Side-chain changes in a minibinder against TadA

The target was the tRNA(Arg) A34 adenosine deaminase TadA from Nocardiaceae.

Target sequence: MIKGEETHLRRAISLAEHAGRDGNRPFGAVIVDAGGATIAEGRNEVTSTGVVTAHAELVAITAAIDVGNGAELTGAAIYASGEPCPMCSAAIVWAGITRVVFGAAEPDFTAIIGGHPRFTLRCTEVLRSSDASITVSGPNLDDEALAPFRRHAVQIRRS

Starting binder sequence: MSLLEKLRRLARRMAKDLGMSPADTKSMTHVMEEAAKNGELTEEMVRKIGEEMKTMNPVQRRRVRYKVLFGVRRAELAAEAAAAQ

All structures and effects on binding described here were predicted by computer, and none was measured in a laboratory.

The first design made R63A+K67F+R73K in helix 4 of the starting binder, which served as the initial reference. Binder Arg63 had formed a salt bridge with target Asp66, Lys67 had rested against target Val67, and Arg73 had paired with target Glu41 beside target Arg11. The design ranked far lower. It could not be placed reliably on the target, perhaps because charge pairing was disrupted, though no single change could be blamed.

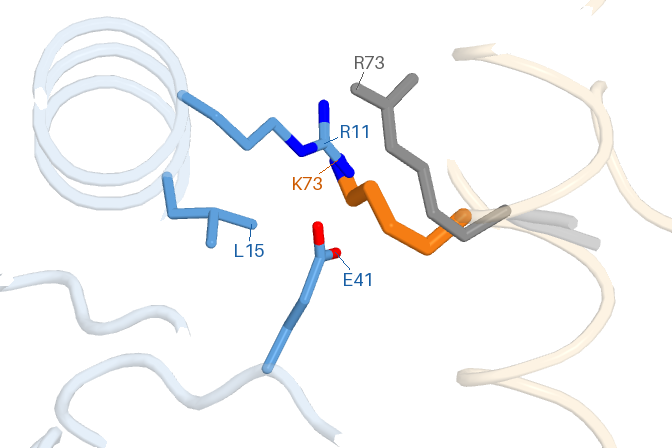
R73K near target Arg11, Leu15 and Glu41, overlaid on the reference pose, with the old side chain gray, the new one orange and target residues blue. Only one of the repeated predictions is pictured each time, with dashes for its possible hydrogen bonds; the text follows the consensus of the predictions, so the two can differ.

R65E+Y66Q+F70D altered the same helix. Binder Arg65 had paired with target Glu45, Tyr66 had lain against target Val59, Ala63 and Asp66, and Phe70 had covered target Thr38, Ile39, Ala40 and Val67. Binding was predicted to weaken greatly, and no dependable arrangement emerged. Removing two aromatic rings from a largely nonpolar patch while adding acids near an acidic surface was a plausible cause.

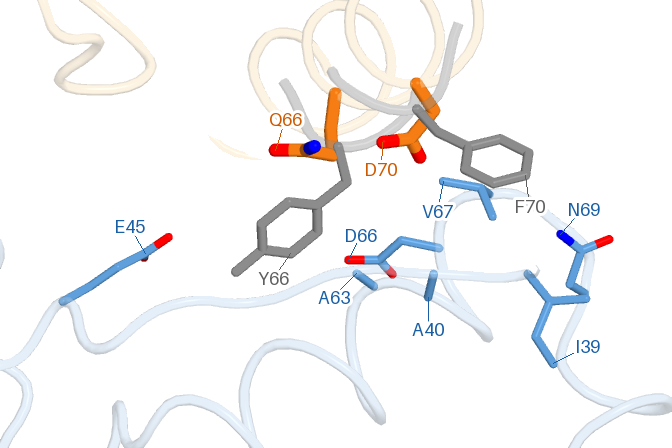
Y66Q+F70D overlaid on the reference pose, near target Ile39, Ala40, Ala63, Asp66 and Val67.

A23E replaced an alanine in binder helix 2 that had no lasting contact with the target. This design ranked far higher and became the reference. The new Glu23 leaned on target His18 and formed a salt bridge with target Arg21, suggesting that a longer, acidic side chain reached a positive charge that alanine could not use.

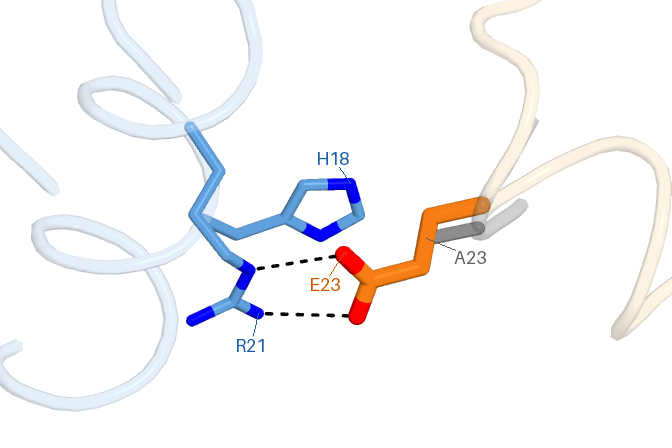
A23E with target His18 and Arg21.

Next came E23G+R73K+R74K. Binder Glu23 had engaged target His18 and Arg21, Arg73 had touched target Arg11 and Glu41, and Arg74 had lacked a regular partner. The combination ranked far below the reference, with its position on the target uncertain. Losing the glutamate and putting flexible glycine in a helix may have contributed, but these effects were not separated from those of the lysines.

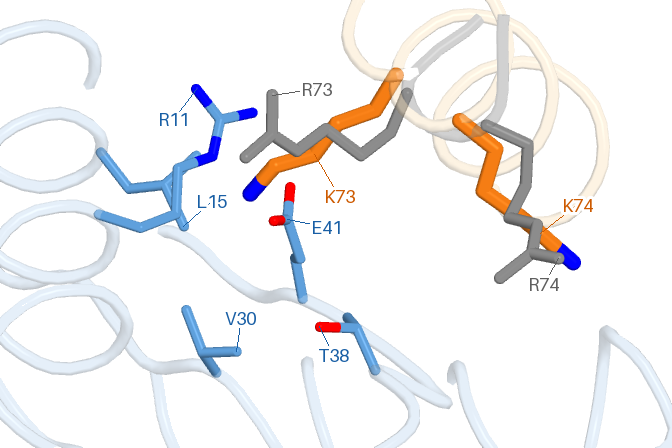
R73K+R74K overlaid on the reference pose, near target Arg11, Thr38 and Glu41.

Y66H exchanged the binder tyrosine lying against target Val59, Ala63 and Asp66 for a smaller ring. The change was predicted to strengthen binding and was carried forward. Binder His66 gave up target Val59 but still touched target Ala63 and Asp66, and it hydrogen-bonded to the aspartate, a likely source of the gain. Elsewhere, binder Arg62 picked up target Thr62, while binder Phe70 lost touch with target Thr38.

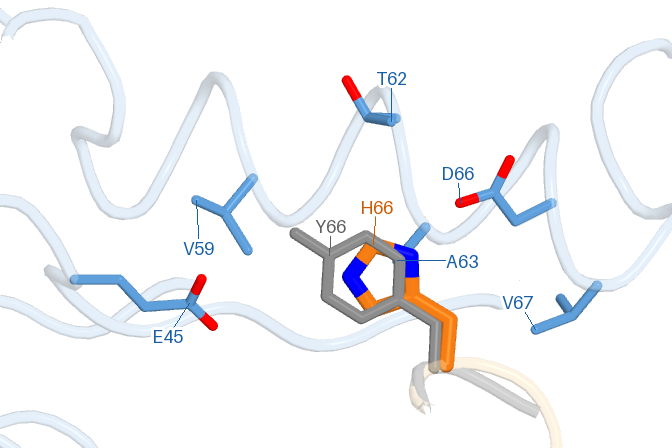
Y66H with target Val59, Thr62, Ala63 and Asp66.

In D17V+S21D+R65K, binder Asp17 in helix 1 had made no consistent contact, the loop residue Ser21 had hydrogen-bonded to target His18, and Arg65 had paired with target Glu45. The design ranked higher, so all three changes entered the reference. Binder Asp21 kept the hydrogen bond, pressed against target His18 and Asp22, and added a salt bridge to target Arg43. Binder Val17 had no steady partner, and Lys65 only grazed target Glu45. The new bridge may have outweighed both the lost one and repulsion from target Asp22, although no change was tested alone.

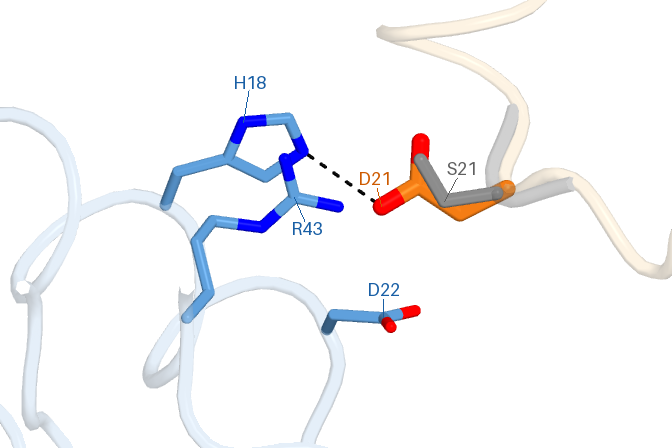
S21D with target His18, Asp22 and Arg43.

D21S+E23S+H66R replaced two binder acids that together had engaged target His18, Arg21, Asp22 and Arg43, along with the histidine bonded to target Asp66. Predicted binding weakened sharply, and the complex was too uncertain to read contacts from. Serines could not supply the two salt bridges, and arginine may also have fitted poorly in the ring's place.

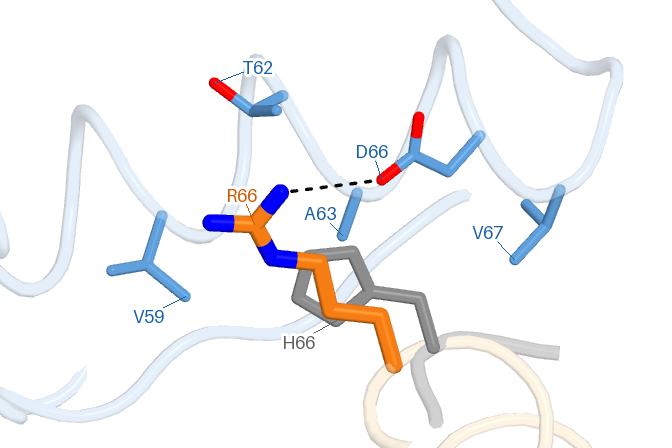
H66R with target Val59, Thr62, Ala63, Asp66 and Val67.

E23D+K65S+K67R followed. Binder Glu23 had reached target His18 and Arg21, Lys65 had brushed target Glu45, and Lys67 had lain on target Val67. The design ranked much lower and had no trustworthy placement. Aspartate may have been too short to stand in for glutamate, but either of the other changes could also have been responsible.

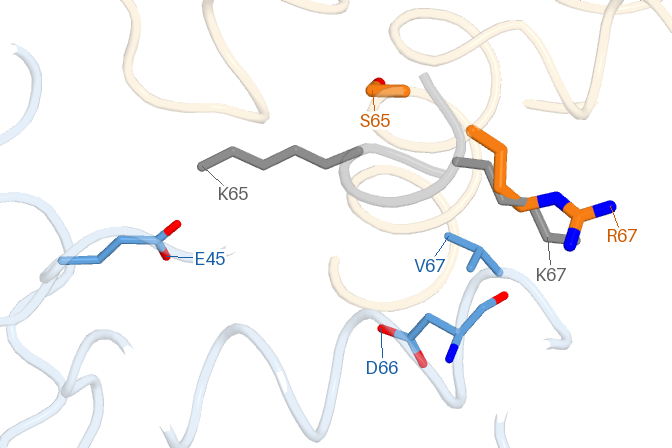
K65S+K67R overlaid on the reference pose, near target Glu45, Asp66 and Val67.

R74K alone changed a binder arginine in helix 4 that had no regular target partner. The ranking was essentially unchanged, and the reference was kept. Lysine found no partner either, which suggested that the earlier drop with E23G+R73K+R74K came mainly from one or both of the other changes.

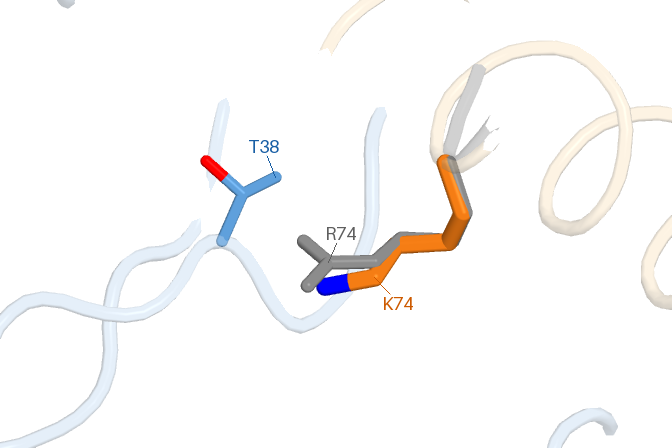
R74K with target Thr38.

R62L put leucine in place of the binder arginine in helix 4 that had touched target Thr62 and paired with target Asp66. It ranked lower. The binder shifted, with Leu62 settling against target Glu45, Val51, Ala54 and Val59. Binder Asp21 lost its bridge to target Arg43, binder His66 lost its hydrogen bond, and binder Asp24 came near the like-charged target Asp22. The new nonpolar contacts apparently did not repay these costs.

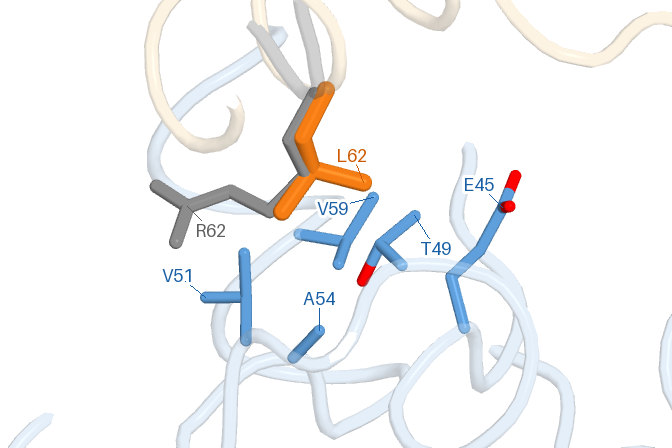
R62L, with the old binder overlaid on the new pose, near target Glu45, Val51, Ala54 and Val59.

With H66F, a nonpolar ring replaced the binder histidine that had touched target Ala63 and hydrogen-bonded to target Asp66. This was predicted to weaken binding greatly. Phe66 contacted target Val59, Ala63 and Asp66 but could offer no side-chain hydrogen bond, so it probably covered an acidic group without satisfying it.

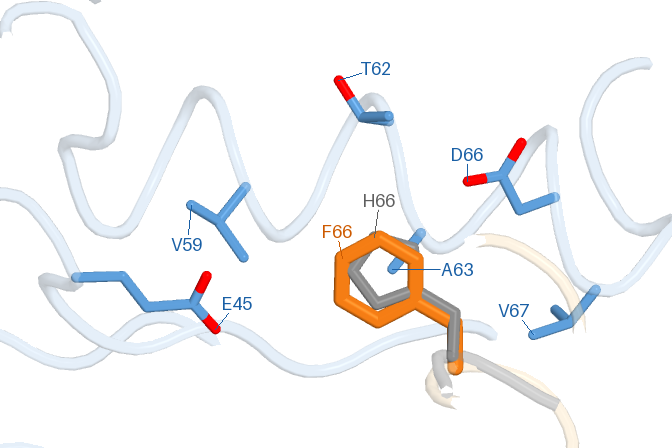
H66F with target Glu45, Val59, Ala63 and Asp66.

S27A+H66Y+V72A changed the same histidine, the partner of target Ala63 and Asp66, together with binder Ser27 in helix 2 and Val72 in helix 4, neither in steady contact with the target. The design ranked below the reference. Neither alanine gained a partner, while Tyr66 lay against target Val59, Ala63 and Asp66 and hydrogen-bonded to target Glu45. Losing the bond to the aspartate was one possible cause.

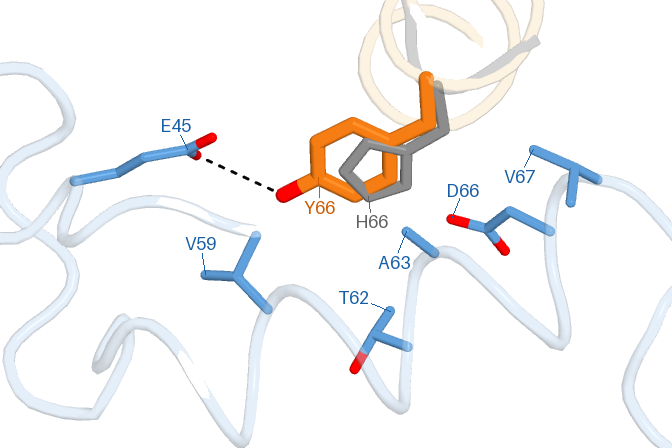
H66Y with target Glu45, Val59, Ala63 and Asp66.

D24V removed the acid in binder helix 2 that had formed a salt bridge with target Arg43. It ranked far lower. Valine made no lasting contact, and binder Asp21 and Glu23 both stopped nestling against target His18, with Asp21 also losing its packing against target Asp22. Asp24 therefore seemed to hold its neighbours in place as well as supplying a charge pair.

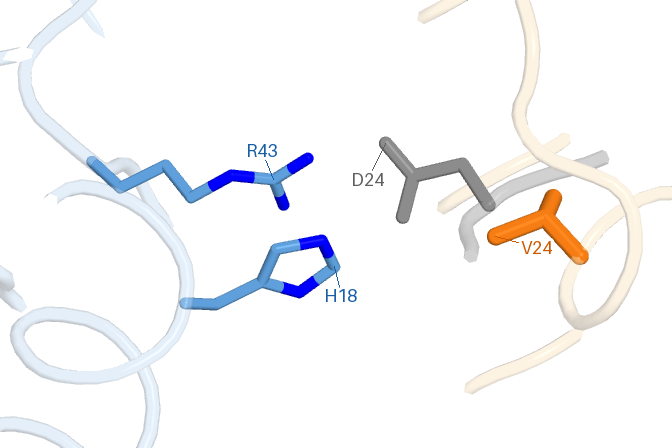
D24V with target His18 and Arg43.

F70Y added a hydroxyl to the binder ring that, in the current reference, covered target Thr38, Ile39, Ala40 and Val67. Predicted binding stayed about level, and the change was not adopted. Tyr70 retained target Ile39 and Val67 and hydrogen-bonded to target Asn69, so the new bond may have roughly balanced the lost packing.

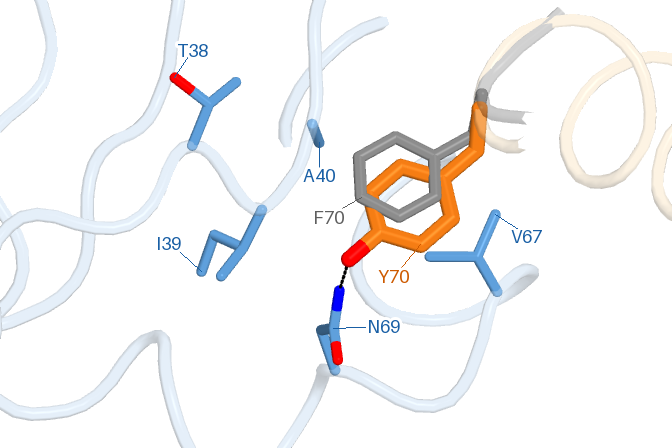
F70Y with target Thr38, Ile39, Ala40, Val67 and Asn69.

E5Q neutralized a glutamate in binder helix 1 that had no persistent target contact. The design ranked about even with the reference, which stayed in place. Gln5 also lay away from the target, probably too far for the loss of charge to matter.

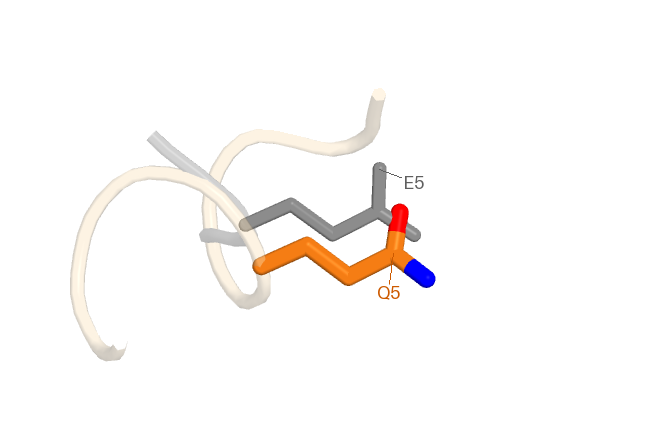
E5Q, with no target residue near enough to draw.

H66Y on its own restored the starting tyrosine in place of the binder histidine that had touched target Ala63 and bonded to target Asp66. It was predicted to weaken binding. Tyr66 again met target Val59, Ala63 and Asp66 and hydrogen-bonded to target Glu45. The single changes thus put histidine above tyrosine and phenylalanine last, suggesting that a polar ring helped here, most of all when it bonded to the aspartate.

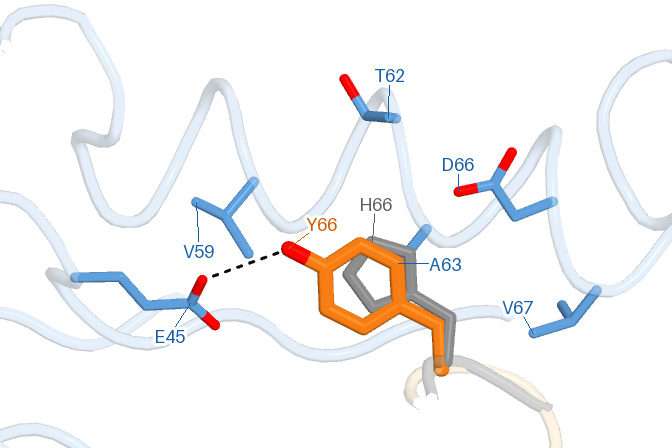
H66Y among target Glu45, Val59, Thr62, Ala63, Asp66 and Val67.

The best design overall carried D17V+S21D+A23E+R65K+Y66H. It ranked far higher than the start, and its interface was predicted with confidence.

Final binder sequence: MSLLEKLRRLARRMAKVLGMDPEDTKSMTHVMEEAAKNGELTEEMVRKIGEEMKTMNPVQRRRVKHKVLFGVRRAELAAEAAAAQ

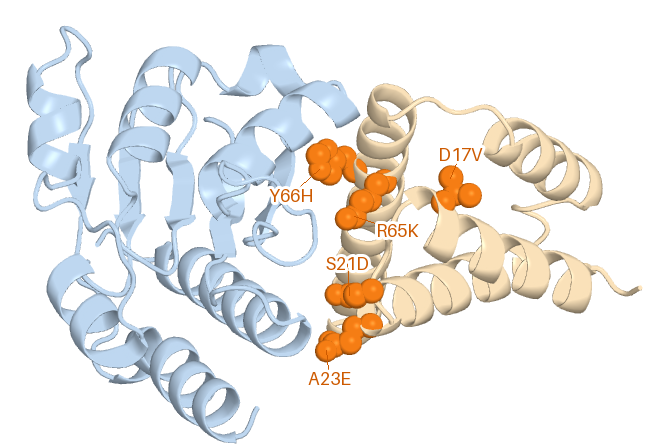
The whole final complex, with the target pale blue, the binder pale orange and side chains that differ from the start as orange spheres.

Against this target, the predictions favored an interface in two parts. One was an acidic cluster on the binder's loop and helix 2, with Asp21 and Asp24 paired to target Arg43, and Glu23 reaching target Arg21 and His18. Single changes supported Glu23 and Asp24, whereas Asp21 was only tested in combination.

The other was binder helix 4. There the favored design had Arg62 and Arg63 paired with target Asp66, a small polar ring at His66 bonded to the same acid, and an aromatic ring at position 70, either phenylalanine or tyrosine, over target Ile39 and Val67. Binder Lys67 lay on target Val67 and Arg73 paired with target Glu41, although these two, like Arg63, were never changed alone. Mild changes at binder positions 5 and 74 made little difference. The predictions argued against stripping acids from the cluster, putting leucine at position 62, or replacing His66 with a larger ring, especially a wholly nonpolar one.